Side-chain substitutions in a nanobody against bacterial tartronate semialdehyde reductase

The site on this bacterial tartronate semialdehyde reductase posed a problem of mixed chemistry. Valine, isoleucine and leucine side chains, largely on strands, formed a nonpolar surface bordered by a tyrosine and several aspartates. A binder had to cover that surface while accommodating its polar rim. All structures and effects on binding described here were computed, and none was measured.

Target sequence: MTIKVGFIGLGIMGKPMSKNLLKAGYSLVVSDRNPEAIADVIAAGAETATTPKAIAEQCDVIITMLPNSPHVKEVALGENGIIEGAKPGTVVIDMSSIAPLASREISEALKAKGIDMLDAPVSGGEPKAIDGTPVGDGRRR

Starting nanobody (VHH) sequence: DVQLVESGGGLVQPGGSLRLSCAASESIFSGNFMAWYRQGPGEQRELVAVISPEGGAYYADSVKGRFTISRDNAKNMVYLLMSNLRPEDTAVYYCNRIKGDPWGQGTQVTVSS

In silico complex, binder last:
Amino acid sequence: MTIKVGFIGLGIMGKPMSKNLLKAGYSLVVSDRNPEAIADVIAAGAETATTPKAIAEQCDVIITMLPNSPHVKEVALGENGIIEGAKPGTVVIDMSSIAPLASREISEALKAKGIDMLDAPVSGGEPKAIDGTPVGDGRRR
Amino acid sequence: DVQLVESGGGLVQPGGSLRLSCAASESIFSGNFMAWYRQGPGEQRELVAVISPEGGAYYADSVKGRFTISRDNAKNMVYLLMSNLRPEDTAVYYCNRIKGDPWGQGTQVTVSS
């Protein structure tokens, strides 16, 4: 059975990342405010949900790729956010480049509900690990 | 049958290194995000690192830059290379899939001078 992965944020970096995950065989449920971005990724094979809450209700692993700290906070903790739909044990992998203090604040709020957040921003190099490119045994080129 | 076997723990001095191994049954391992968790004395179990089926690795802030998670999909093995160990890393370390149940017995890591 293929695990469903949530992917929230289909901007300049998020959309190509989501498509690479689809090519790698992931089952994705996607959300974004831009209907054109959603349509493009659905055409590549993704499912969609209208809110981060709805994604969290059906996905045990959720990837966020968002422009800044306020967007990540709204998606994670806001109305219809991840925190409202996720069950204890859910893991959020935040690929956004946000301020360390904001990341800690959001992570602590999620942790109070049993939700873990790990940061993995795609800064300073190619995003080989998440985009479906083989990484081998973890060695860097 | 035993579905998860963690090994490689031990007593190590601060600044030292250890490599943990996890043998998982195919039903737990195949196609799943795998993770290492740890539980210190009197603490709740906490997530340390996660690795995607394709090898993408993600870490908690407390271990970022010091620990490396990896997997061998042919052998259903997950590893945790721990470097520059600190007394705060003292815990029983467990591997599992995300939201997995049941758990293995874990492997004890003790960092003490």

Residues are numbered sequentially along each chain, with no antibody scheme applied. At the start, the binder's Phe33, Leu47, Val50, Tyr58 and Ile98 covered the nonpolar surface, and its Lys99 formed a salt bridge with target Asp60. Each trial made one substitution in the baseline, the best design up to that point.

1. Benchmarked against the starting design, the I98V variant ranked higher for predicted binding. In CDR3, Ile98 had rested against target Val61 and Val91. Valine kept both contacts and added Asp60 as the pose shifted, although binder Lys99 lost its hydrogen bond to target Thr90. One methylene fewer may have let the loop settle more comfortably. I98V was carried forward.

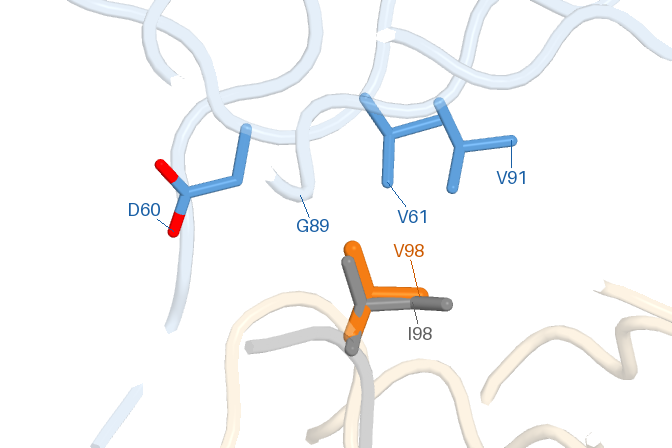
I98V, with the old side chain in gray, the new one in orange, and target Asp60, Val61, Gly89 and Val91 in blue. Throughout, dashed lines are the polar contacts of just the one model drawn; some don't hold up in repeat predictions, and the text doesn't count them.

2. With V98R, the modelled association with the target deteriorated sharply. Val98 had touched target Asp60, Val61 and Val91, whereas the arginine variant could not be placed reliably. Pairing with Asp60 might have seemed possible, but a long, charged side chain probably fitted poorly against the two valines. Val98 stayed.

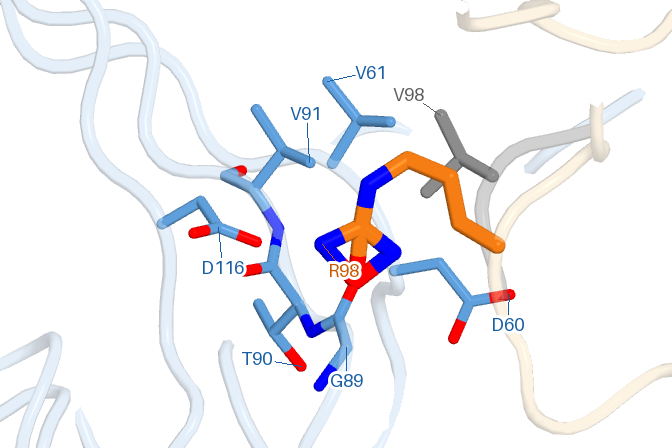
V98R beside target Asp60, Val61, Thr90 and Val91.

3. The model suggested that V50M left affinity far lower than before. In CDR2, Val50 had contacted only target Leu118, and methionine also reached Val91 and Ile93. The pose shifted, bringing binder Phe33 and Ser52 onto target Ile130, but binder Val98 lost Asp60 and Val61, and binder Lys64 lost its hydrogen bond to the Asp119 backbone. The longer side chain apparently gained contacts at the expense of the overall fit, and it was dropped.

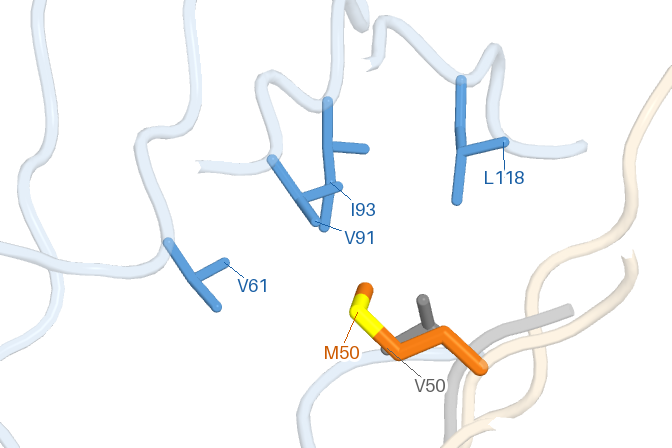
V50M among target Val61, Val91, Ile93 and Leu118.

4. Relative to the baseline, I51N gave a roughly equivalent binder in the prediction. Neither isoleucine nor asparagine at this CDR2 position made lasting contact with the target, which may explain why a change in polarity mattered little even though the pose moved. Ile51 was retained.

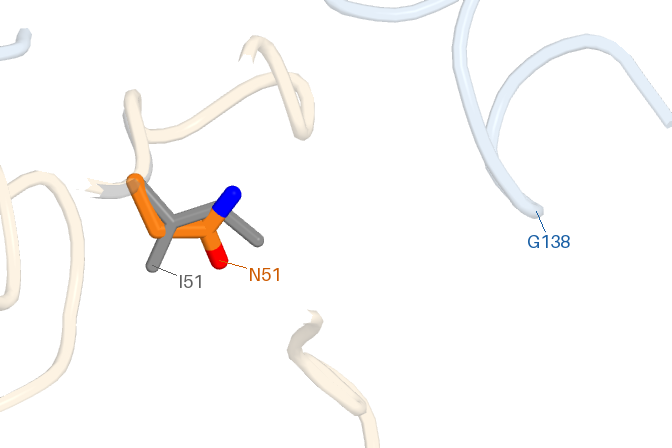
I51N, with target Gly138.

5. The F33V variant ranked far below the baseline for predicted binding. In CDR1, the Phe33 ring had spanned target Ile3, Val5, Tyr26 and Val61, and valine reached only Ile3. A new contact between binder Tyr58 and target Ile130 did not compensate. Being nonpolar was evidently not enough here without the ring's breadth, and Phe33 stayed.

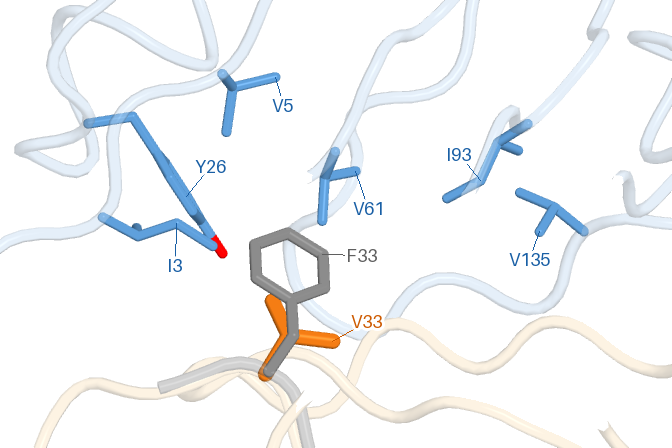
F33V facing target Ile3, Val5, Tyr26 and Val61.

6. With Y58E, the computed association weakened greatly. Tyr58 in CDR2 had lain across target Ile93, Met95, Leu118 and Ala120, and the variant had no dependable binding pose. Glutamate removed the ring and offered a charge to a nonpolar patch, where shedding its water would probably be costly. It was not kept.

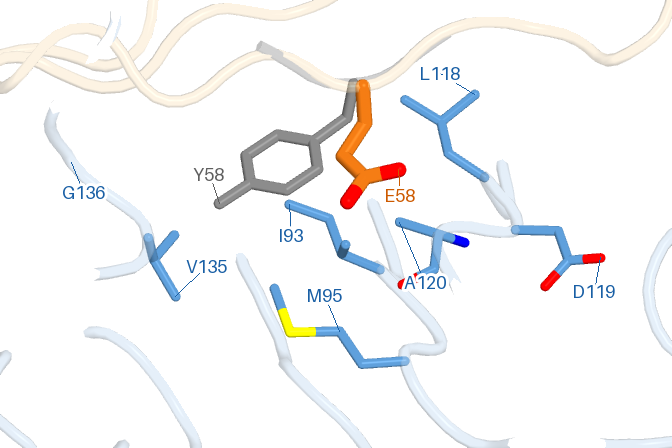
Y58E laid onto the earlier design's pose, near target Ile93, Met95, Leu118, Asp119 and Ala120.

7. According to the model, G31Y left affinity much lower than before. Gly31 in CDR1 had made no persistent contact with the target, and the tyrosine variant's placement was uncertain, so the contacts offered no explanation. The ring may have lacked room, or the loop may have needed glycine's backbone freedom. Gly31 remained.

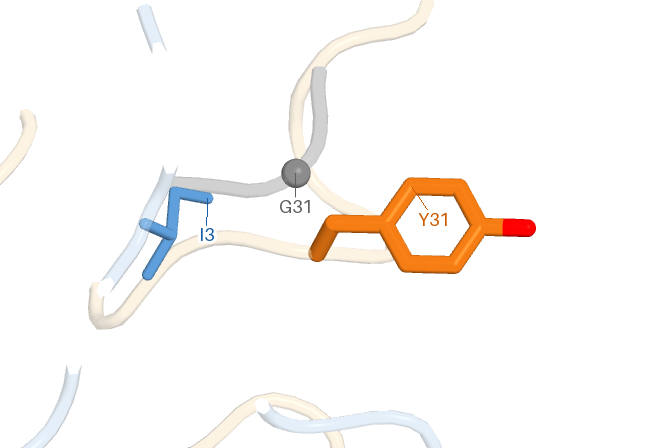
G31Y, with target Ile3.

8. Relative to the baseline, Y58F made the nanobody a better predicted binder. Phenylalanine kept tyrosine's contacts with target Ile93, Met95 and Ala120 and exchanged Leu118 for Ile130. Binder Ser52 also came against Ile130 and hydrogen-bonded to its backbone. Removing the hydroxyl plausibly suited this nonpolar patch, consistent with the result for glutamate. Y58F joined I98V in the baseline.

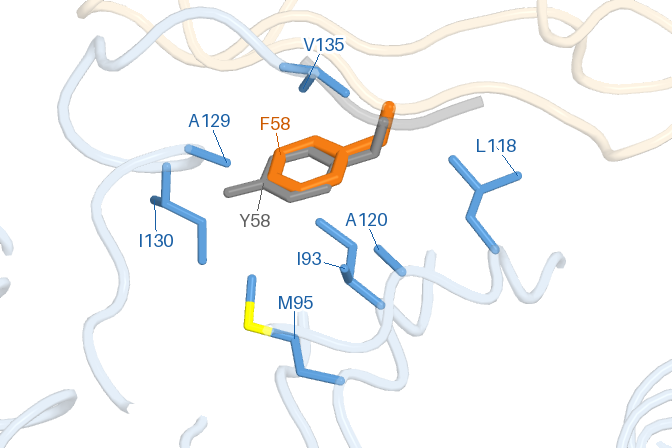
Y58F among target Ile93, Met95, Leu118, Ala120 and Ile130.

9. Benchmarked against this new baseline, the G56R variant ranked much lower for predicted binding. Gly56 in CDR2 had formed a backbone-to-backbone hydrogen bond with target Ala129, whereas arginine only grazed Gly132 and Thr133. Binder Ser52 lost its hold on target Ile130, and binder Glu54 its contact with Asp131. The close approach of the two chains probably depended on having no side chain here, and Gly56 was kept.

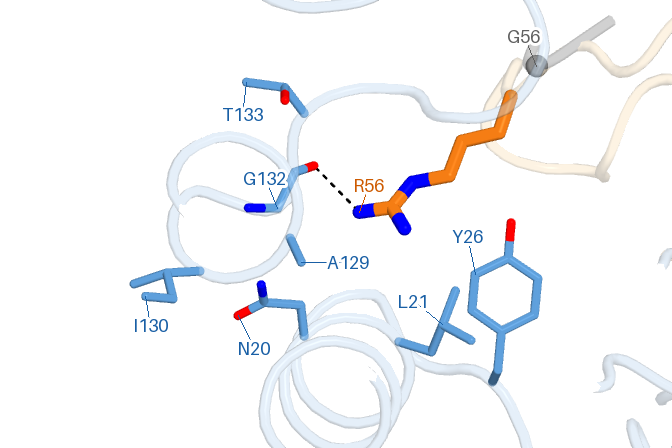
G56R near target Ala129, Ile130, Gly132 and Thr133.

10. With F58I, the modelled association seemed to hold. Like phenylalanine, isoleucine touched target Ile93, Ala120 and Ile130, but it contacted Leu118 in place of Met95. Together with the tyrosine and glutamate results, this suggested that the position called for nonpolar bulk and that aromaticity was optional. With no clear gain, Phe58 stayed.

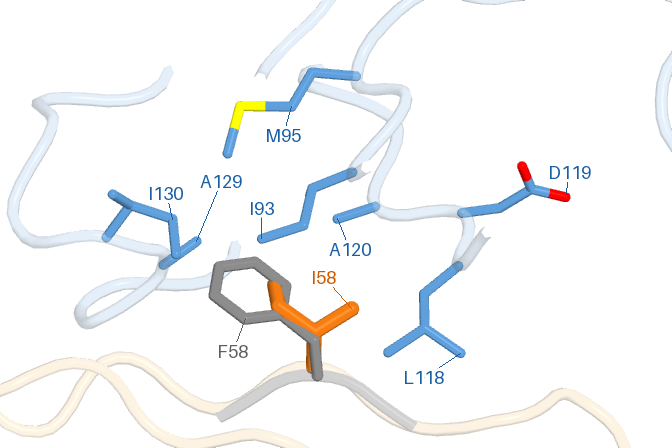
F58I among target Ile93, Met95, Leu118, Ala120 and Ile130.

11. The model suggested that F33A reduced affinity severely. In this baseline, Phe33 touched target Ile3, Val5, Tyr26, Val61 and Ile130, and with alanine no reliable complex emerged. A methyl group presumably left even more of that surface uncovered than valine had, pointing to the ring as an anchor. Phe33 was retained.

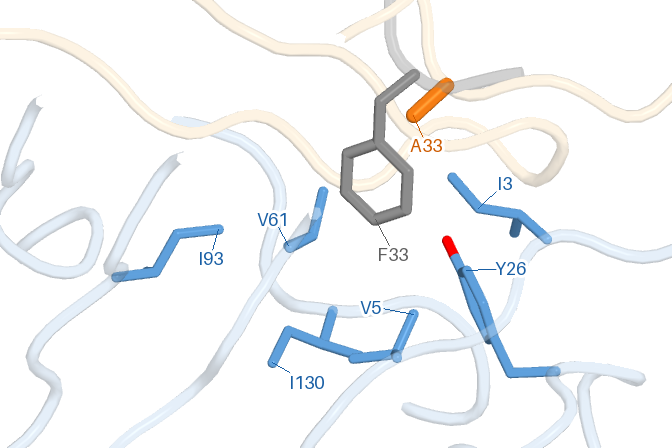
F33A facing target Ile3, Val5, Tyr26, Val61 and Ile130.

12. Y59D gave a binder predicted to be about equivalent to the baseline. Tyrosine and aspartate at this CDR2 position both merely brushed target Leu118. A negative charge was thus tolerated right next to position 58, probably because this side chain lay largely outside the interface. The substitution was not adopted.

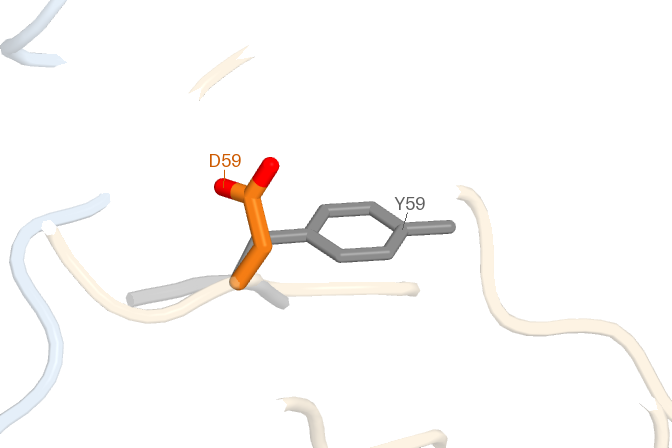
Y59D, with no target residue close enough to be drawn.

13. The G55R variant ranked about level with the baseline for predicted binding. Gly55 in CDR2 had made glancing contact with target Ala129, and arginine did the same with Gly132. Unlike its neighbor Gly56, this residue had no hydrogen bond to the target to lose, and the long side chain could probably stay in solvent. Gly55 remained.

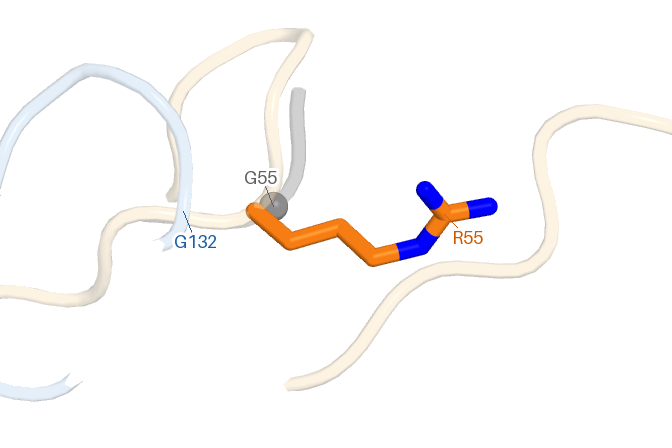
G55R near target Gly132.

14. With P53G, the computed association appeared essentially unchanged. Pro53 in CDR2 had leaned on target Tyr26, and glycine hydrogen-bonded to that residue through its backbone instead. Binder Phe33, Glu54 and Phe58 gained contacts with target Ile93, Ala24 and Leu118, respectively. These may have offset the loss of proline's packing and rigidity. Pro53 was kept.

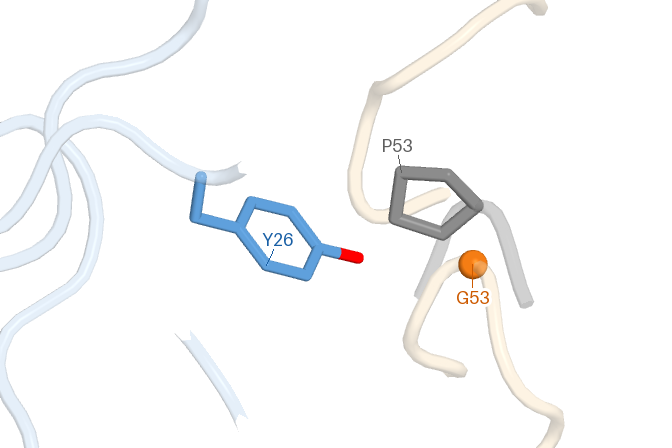
P53G beside target Tyr26.

15. V98R, tried again now that the baseline carried Phe58, left predicted affinity far lower than before. Valine's contacts with target Asp60, Val61 and Val91 again gave way to a complex with no trustworthy pose. The repeat supported the inference that this spot suited a compact nonpolar residue, and Val98 stayed.

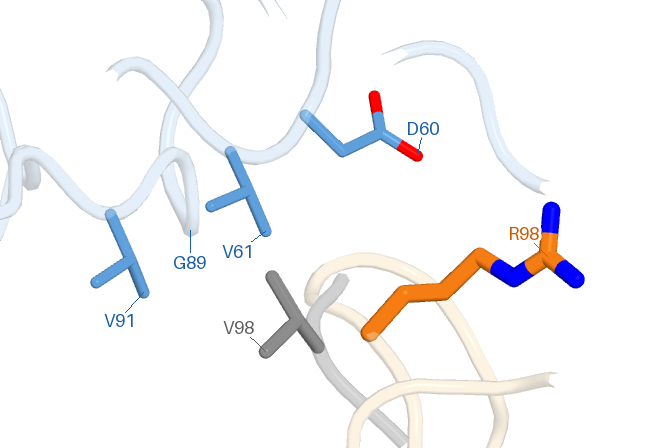
V98R laid onto the earlier design's pose, near target Asp60, Val61, Gly89 and Val91.

16. Relative to the baseline, E54D made the nanobody a better binder in the prediction. Glu54 in CDR2 had touched target Tyr26 and Asp131. Aspartate stayed against Tyr26, gained a hydrogen bond to it and no longer contacted Asp131. The shorter side chain probably positioned its carboxylate better for the tyrosine while easing repulsion from a like charge. E54D was carried forward.

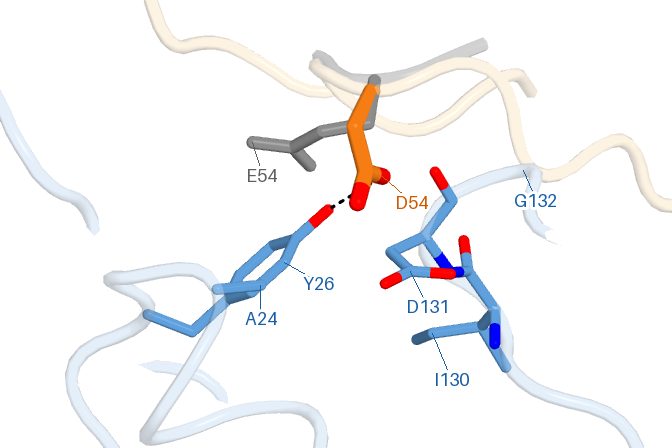
E54D near target Ala24, Tyr26, Ile130 and Asp131.

The best design overall combined I98V, Y58F and E54D. Its predicted binding was far better than that of the starting nanobody, and its interface was modelled with confidence.

Final sequence: DVQLVESGGGLVQPGGSLRLSCAASESIFSGNFMAWYRQGPGEQRELVAVISPDGGAFYADSVKGRFTISRDNAKNMVYLLMSNLRPEDTAVYYCNRVKGDPWGQGTQVTVSS

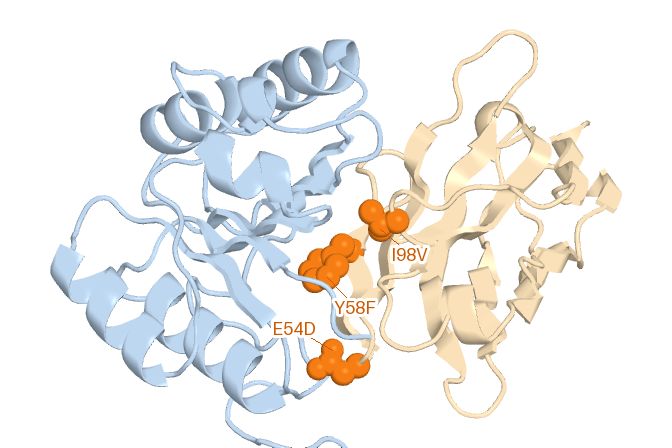
The whole final complex, with the target in pale blue, the binder in pale orange, and the side chains changed by I98V, Y58F and E54D as orange spheres.

The predictions favored nonpolar side chains sized to each part of the target's surface. These were a broad ring at binder position 33 over target Ile3, Val5, Tyr26 and Val61, phenylalanine or isoleucine at 58 against Ile93, Ala120 and Ile130, and compact valines at 50 against Leu118 and at 98 against Val61 and Val91. At the rim, they favored a short acid at 54, which joined binder Ser52 in hydrogen-bonding to target Tyr26.

Other contacts in the final model went untested. Binder Leu47 covered target Val91, Asp116 and Leu118, binder Lys99 paired with Asp60, and binder Arg45 and Lys64 hydrogen-bonded to Lys111 and Asp119, respectively. Binder Asp61 remained close to the like charge of target Asp119.

Binder positions 51, 53, 55 and 59 each tolerated the one substitution tried. The predictions argued against shrinking Phe33, lengthening Val50, placing glutamate at 58 or arginine at 98, and replacing Gly31 or Gly56 with a bulky residue.